# Nanobody variants against an alpha-D-phosphohexomutase C-terminal domain

The nanobody covers a β-sheet face and its bordering loops on a bacterial alpha-D-phosphohexomutase C-terminal domain-containing protein. This surface mixes aromatic side chains with charges of both signs. All structures and binding outcomes here are computed predictions, not measurements.

Target sequence: MTAKLGNPIYQRIDAPATPEQKDRLKKLSPDDVTATTLAGDAITAKLTKAPGNQAAIGGLKVTTAEGWFAARPSGTENVYKIYAESFKDEAHLQAIFTEAEAIVTSALG

Starting nanobody: QVQLVESGGALVQPGGSLRLSCAASGFTVRDYPSRWYRQAPGKEREWVAGMLDITGRTSYEDSVKGRFTISRDDARNTVYLQMNSLKPEDTAVYYCNVGDIDNYWGQGTQVTVSS

Here is the predicted structure of the unmutated complex.
């Protein structure tokens, strides 16, 4: 259980990233994401800016009807952080984390 | 700057109903997932209901399905939890949580279901 949450459906993991990969992640465009599904569900949005105020997320958010992930570089460590939530179950959440890492890796090129 | 304020908690009889409100300021709730949690004395906080931002799809913990409804009023920037057929085991402090990477908690509102 992470320090941020008492919710087992919402979690965060770290994935390795070089400083160069972190810089690219911070500057991604939605068009850099070629995936159309996430954990078996159609992707409904790919975002690098908050929809309400257009502020930069500093990373990437991908949504479906059953969950979402967001990826953002760590300011101090050679990692990026993946946040995710699933409205299905723990197995679906783990699939989101696995596929999120793959999607981000592909988008970073 | 960002603030969530819950209200509507009360003492009610078993079988009664309540509507909790979570009024937000400093951001737009429809742009982010919303959730209700509850914490009974001596227990861990547990997820109760959620609403996704893009589709508005809702989901509920099994013990409240069919009795509780999460909803939102975009004009009032407010999230609701309609609680029907209340039972003593629903007694808890109820918390609103809104956001994604950055997310925010309200202070909680007490619901007590007792004869």
């Amino acid at each position: 259980m992470t320090a941020k949450l008492g919710n087992p459906i919402y979690q965060r993991i770290d994935a390795p990233a070089t400083p160069e990969q972190k810089d690219r992640l911070k500057k991604l465009s939605p068009d850099d994401v070629t995936a159309t599904t996430l954990a078996g569900d159609a992707i409904t949005a790919k975002l690098t800016k908050a929809p309400g105020n257009q502020a930069a997320i500093g990373g990437l958010k991908v949504t479906t009807a059953e969950g979402w992930f967001a990826a953002r570089p760590s300011g101090t460590e050679n990692v990026y952080k993946i946040y995710a939530e699933s409205f299905k179950d723990e197995a679906h959440l783990q699939a989101i984390f696995t596929e999120a890492e793959a999607i981000v890796t592909s988008a970073l090129g | 700057q960002v603030q969530l304020v819950e209200s509507g908690g009360a003492l009610v009889q078993p079988g009664g109903s309540l509507r909790l409100s979570c009024a937000a300021s400093g951001f737009t709730v429809r742009d982010y997932p919303s959730r209700w949690y509850r914490q009974a004395p001596g227990k861990e906080r547990e997820w109760v209901a959620g609403m996704l931002d893009i589709t508005g799809r809702t989901s509920y913990e099994d013990s409240v399905k069919g009795r509780f409804t999460i909803s939102r009023d975009d004009a009032r920037n407010t999230v609701y939890l309609q609680m029907n057929s209340l039972k003593p085991e629903d007694t808890a402090v109820y918390y609103c949580n809104v956001g994604d990477i950055d997310n925010y908690w309200g202070q909680g509102t007490q619901v007590t279901v007792s004869s």

Numbering is sequential along each chain and follows no antibody scheme. Target residues are labelled as such; all others belong to the nanobody. Each variant is made from and compared with the reference, the best design so far.

## P33N + G99V + I101F

This variant scores below the starting design. In CDR1, N33 adds a hydrogen bond to target E85. In CDR3, V99 reaches target Y10 and W68, and F101 extends its contacts to target I57 and A71. However, S59 leaves target F87 and D100 leaves target W68, which may offset these gains.

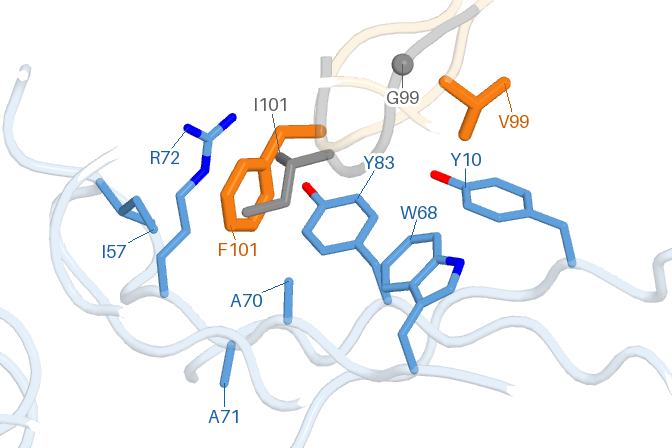
I101F and G99V near target Y10, W68 and Y83, with old side chains gray, new ones orange and target residues blue. Only one of the repeated predictions is pictured each time, with dashes for its possible hydrogen bonds; the text follows the consensus of the predictions, so the two can differ.

## G50D + L52F

These CDR2 replacements are predicted to impair binding severely, and no reliable complex emerges. In the reference, G50 grazes target F87 and L52 rests against target A65, E66 and F87. Added charge or bulk may be hard to accommodate here.

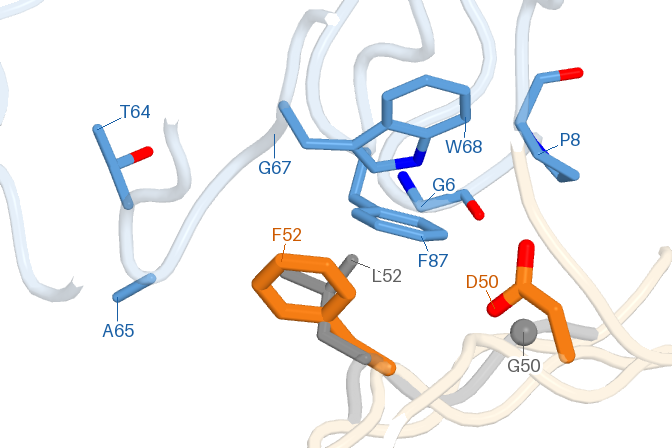
L52F and G50D near target A65, W68 and F87.

## P33L

P33L ranks far worse. The compact CDR1 proline lies against target W68, whereas the leucine variant cannot be placed with confidence, suggesting limited room beside that ring.

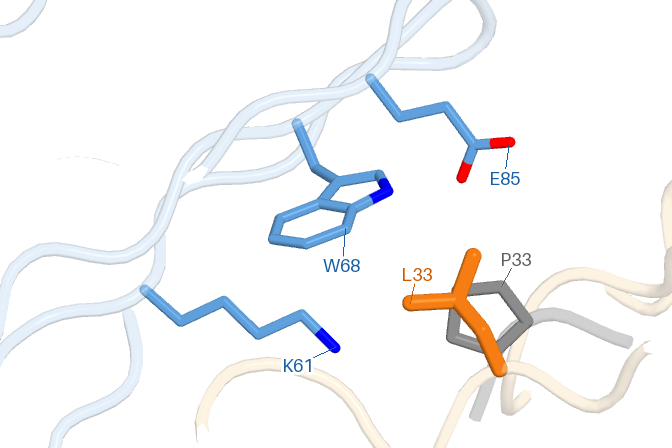
P33L with target K61, W68 and E85.

## I54G

Predicted binding is stronger with I54G, which becomes the reference. This CDR2 position gives up its contact with target T63, and L52 loses target A65. The contacts do not explain the gain, though glycine may let the loop adopt a more comfortable conformation.

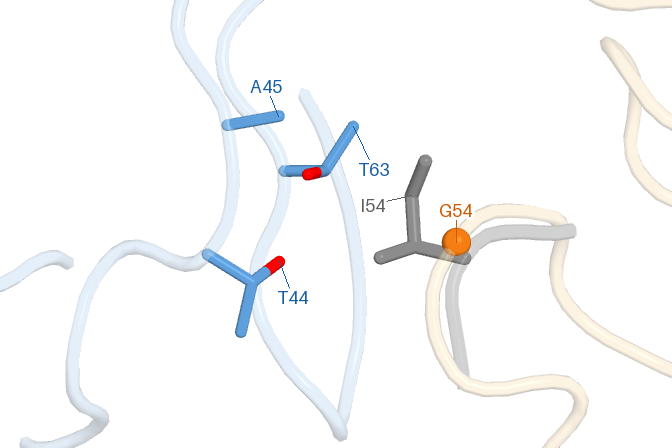
I54G with target T44, A45 and T63.

## D31M + D53Q

This pair is expected to hurt. In CDR1, M31 still touches target P51 but loses the hydrogen bond to the target G52 backbone. In CDR2, Q53 trades a salt bridge with target K61 for contact with target T63. Framework W47 also leaves target N7. The lost polar pairings plausibly contribute.

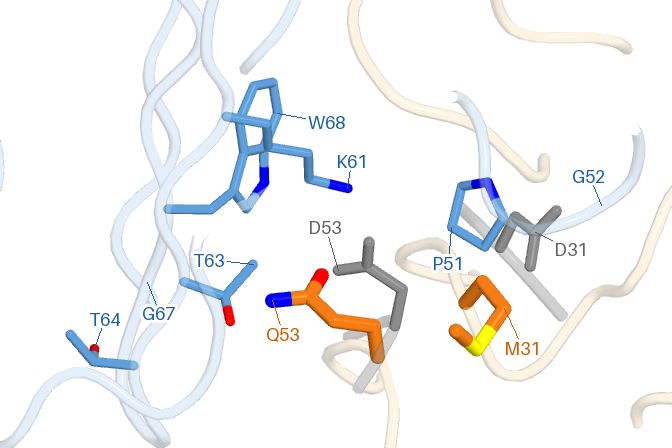
D31M and D53Q near target P51, G52, K61 and T63.

## L52F

L52F alone scores far below the reference. The ring keeps leucine's contact with target F87 but not with target E66. D31, P33 and D53 also lose interactions with target G52, W68 and K61, respectively, as though the bulk pries neighbouring residues away.

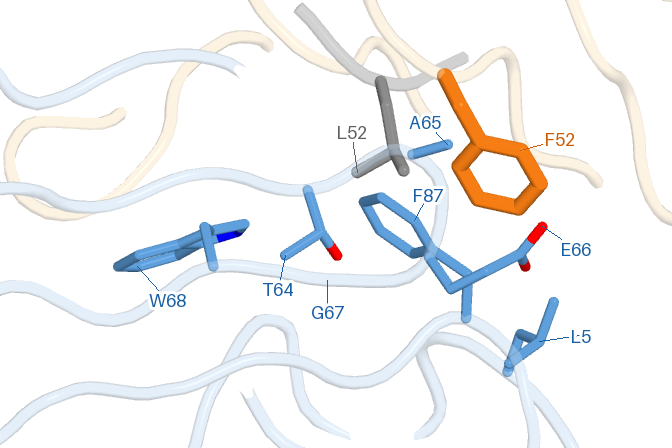
L52F near target E66, W68 and F87.

## R35L + T55Y + I101F

Predicted binding is much weaker for this variant, whose placement is uncertain. It removes the salt bridge from CDR1 R35 to target E85, enlarges a CDR2 residue that skims target A65, and introduces a ring where I101 meets target A70, R72 and Y83. Any of these could be responsible.

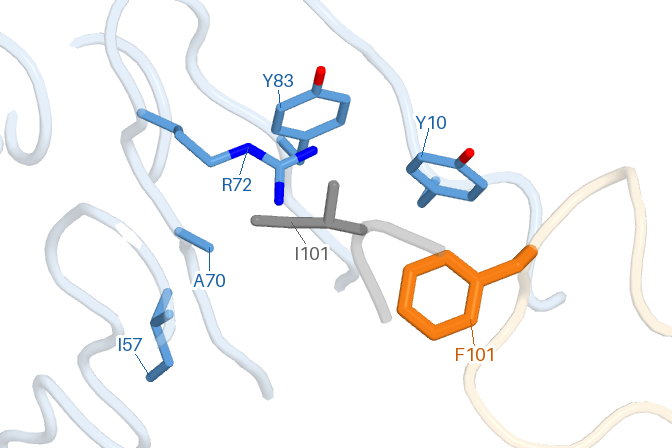
I101F near target A70, R72 and Y83, with the variant overlaid on the reference pose.

## L52N + I101L + N103S

This combination is predicted to improve binding and is carried forward. N52 stays against target F87 while its amide hydrogen-bonds to the backbone of target T64 and A65. L101 preserves isoleucine's contacts, and S103 in CDR3 gives up a hydrogen bond to target Y10. Y32 gains target P51, while D31 and D53 lose their bonds to target G52 and K61. The new backbone bonds may help, but no replacement is isolated.

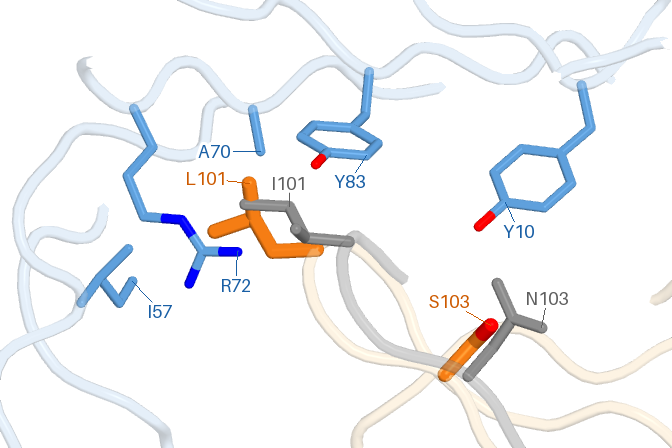
I101L and N103S near target Y10, A70, R72 and Y83.

## R35F

R35F is expected to hurt greatly and yields no dependable complex. Arginine both leans on target Y10 and pairs with target E85. Phenylalanine cannot balance that carboxylate, so the charge pair is probably important.

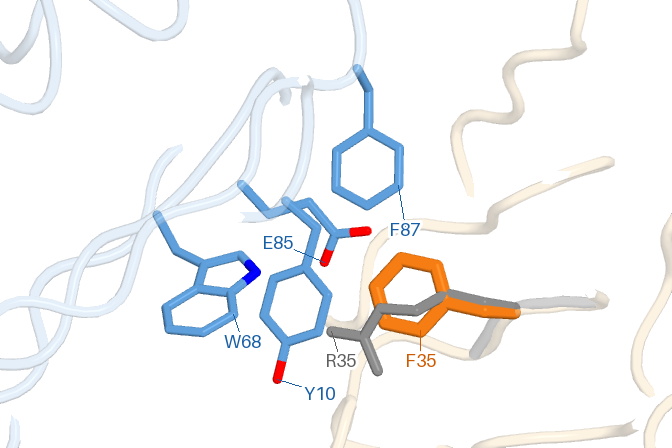
R35F near target Y10, W68 and E85, with the variant overlaid on the reference pose.

## T58A

T58A ranks worse. Both threonine and alanine only brush target F87, but the nanobody shifts and W47 picks up target I9. The contacts offer no clear explanation; threonine may support the shape of CDR2.

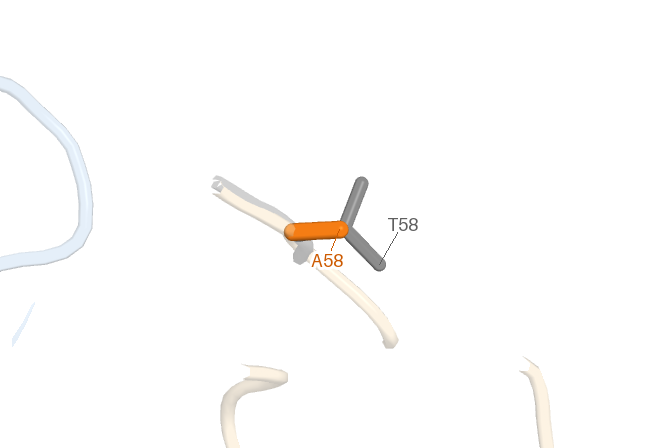
T58A, with no target residue close enough to be drawn.

## N52S + G99Q

Together these replacements score far below the reference, leaving the binding mode unresolved. Serine may be too short to reproduce the bonds from N52 to the target backbone, or glutamine may crowd target W68, which G99 only skirts.

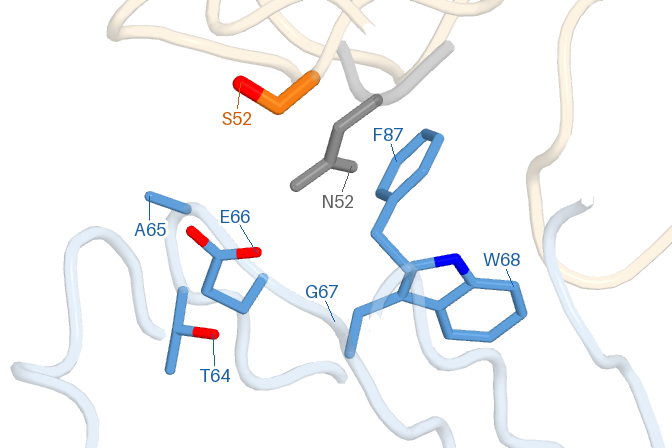
N52S near target T64, A65 and F87.

## R35G + R57T

This pair is predicted to impair binding sharply, with no trustworthy pose. Besides R35 and its bridge to target E85, it removes CDR2 R57, which pairs with target E66 and hydrogen-bonds to the target F87 backbone. Both acidic residues would lose their positive partners.

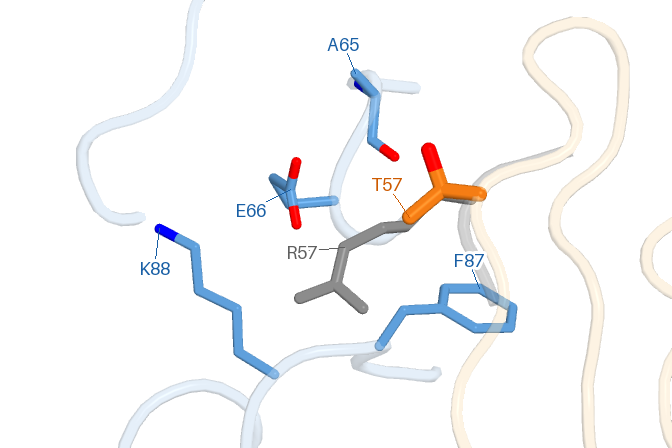
R57T near target E66 and F87, with the variant overlaid on the reference pose.

## N52E

Predicted binding is far weaker with N52E, and the model finds no convincing fit. Glutamate cannot donate hydrogen bonds to the target T64 and A65 backbone as asparagine can, and it brings negative charge near target E66.

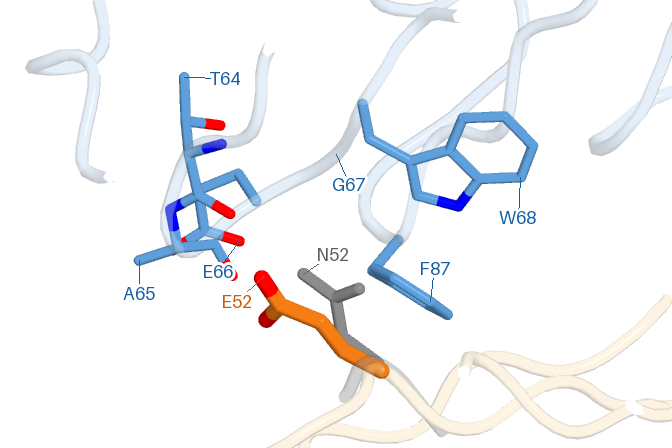
N52E near target T64, A65 and E66.

## D102L

D102L scores below the reference. The CDR3 aspartate forms a salt bridge with target R72, whereas leucine finds no lasting partner. A new contact between T55 and target A65 apparently does not compensate.

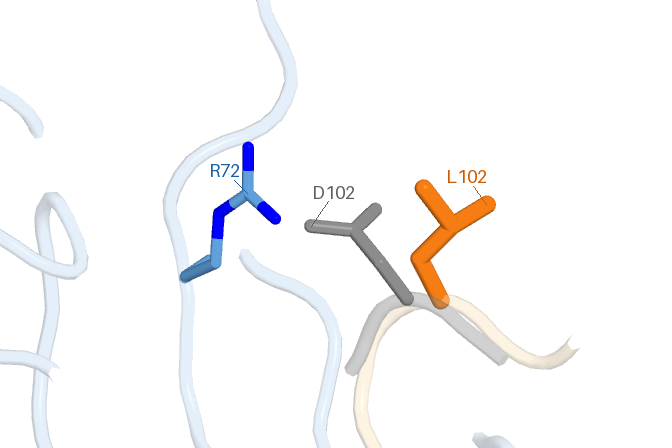
D102L with target R72.

## S59I

S59I is expected to help and becomes the reference. At this CDR2 position serine meets only target F87, while isoleucine also reaches target I9 and K88. W47 gains target I9 too, suggesting that the branched side chain completes a hydrophobic cluster.

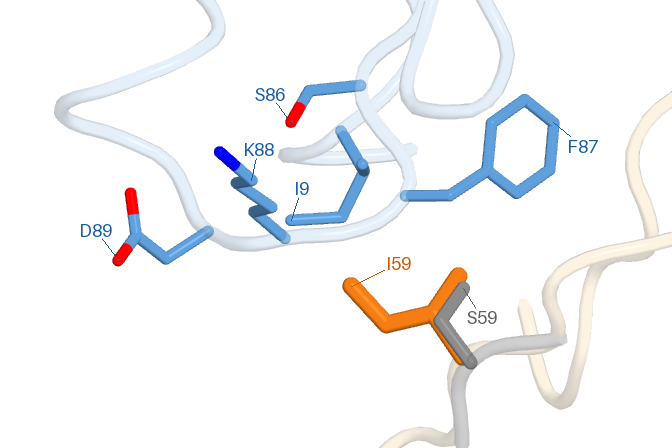
S59I near target I9, F87 and K88.

## P33S

P33S leaves predicted binding about the same and is not retained. Serine exchanges proline's nonpolar contact with target W68 for hydrogen bonds to target W68 and E85, and L101 gains target I57. The trade appears roughly even.

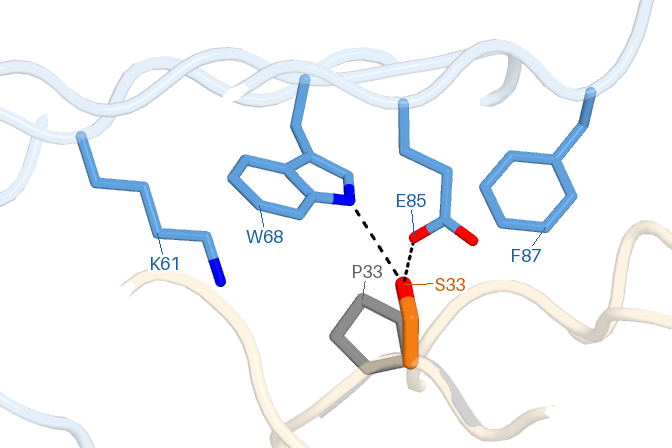
P33S near target W68, E85 and F87.

## P33N + N52L + L101F

This variant ranks far worse and has no well-defined placement. It replaces the proline against target W68, removes the amide bonded to the target T64 and A65 backbone, and enlarges the residue against target A70, R72 and Y83. Leucine at 52 is tolerated in earlier references, so the surrounding changes probably matter.

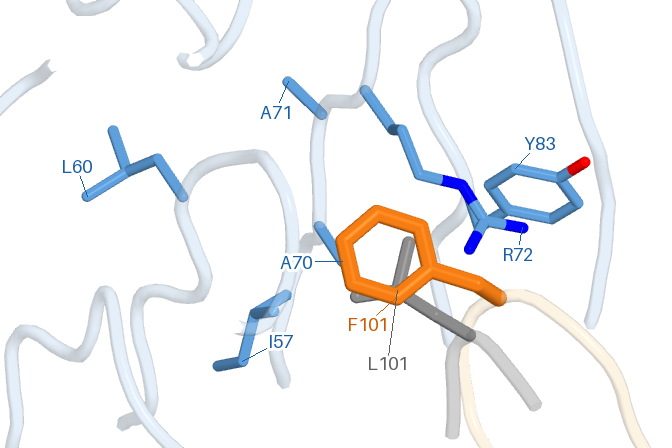
L101F near target I57, A70, R72 and Y83.

## T28I + P33S

This pair scores above the reference and is kept. In CDR1, T28 has no consistent partner, but I28 lies against target G52 and N53. S33 again bonds to target W68 and E85. D31 gains target A50 and recovers its bond to target G52, and D53 regains target K61. Since P33S alone is neutral, T28I probably drives the gain, alone or in concert with it.

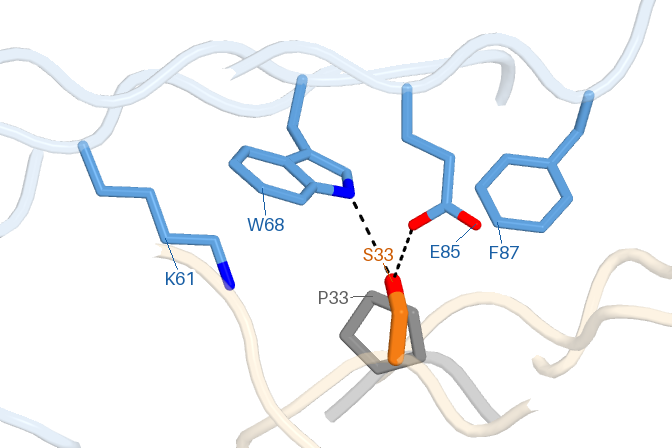
P33S with target K61, W68 and E85.

## The final design

The best design carries T28I + P33S + L52N + I54G + S59I + I101L + N103S. Its predicted binding is much stronger than that of the start, and its interface is modelled with confidence.

Final nanobody: QVQLVESGGALVQPGGSLRLSCAASGFIVRDYSSRWYRQAPGKEREWVAGMNDGTGRTIYEDSVKGRFTISRDDARNTVYLQMNSLKPEDTAVYYCNVGDLDSYWGQGTQVTVSS

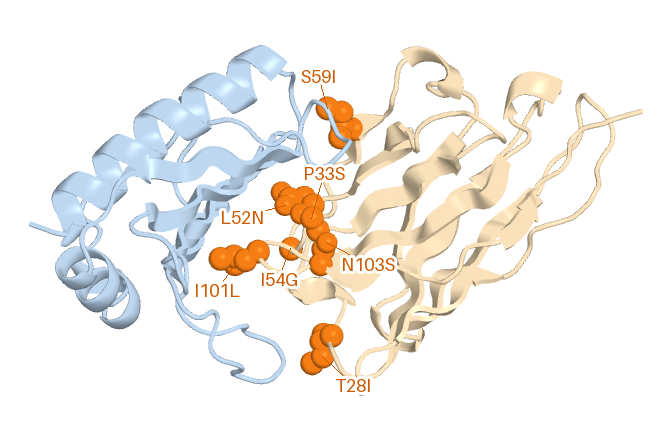
The final complex, with the target pale blue, the nanobody pale orange and side chains that differ from the start as orange spheres.

## What this target wants from a binder

The predictions favor complementary charges. R35 pairs with target E85 and D102 with target R72, and replacing either alone weakens predicted binding. R57 pairs with target E66, and D53 and D100 with target K61, though none of these is tested in isolation.

Aliphatic side chains suit the surrounding contacts: I59 joins W47 at target I9 and also covers target F87, L101 meets target A70, R72 and Y83, and I28 lies on the target G52–N53 loop. Nearby, D31 and framework Y37 hydrogen-bond to target G52 and N7, respectively.

Position 33 accepts a small proline or serine beside target W68. Position 52 is well served by asparagine, which can bond to the target backbone. Glycine is preferred to isoleucine at 54, and threonine to alanine at 58.

The predictions argue against leucine at 33, phenylalanine or glutamate at 52, and loss of arginine at 35. Phenylalanine at 101 and larger residues at 99 appear only in lower-ranking combinations, so the case against them is less certain.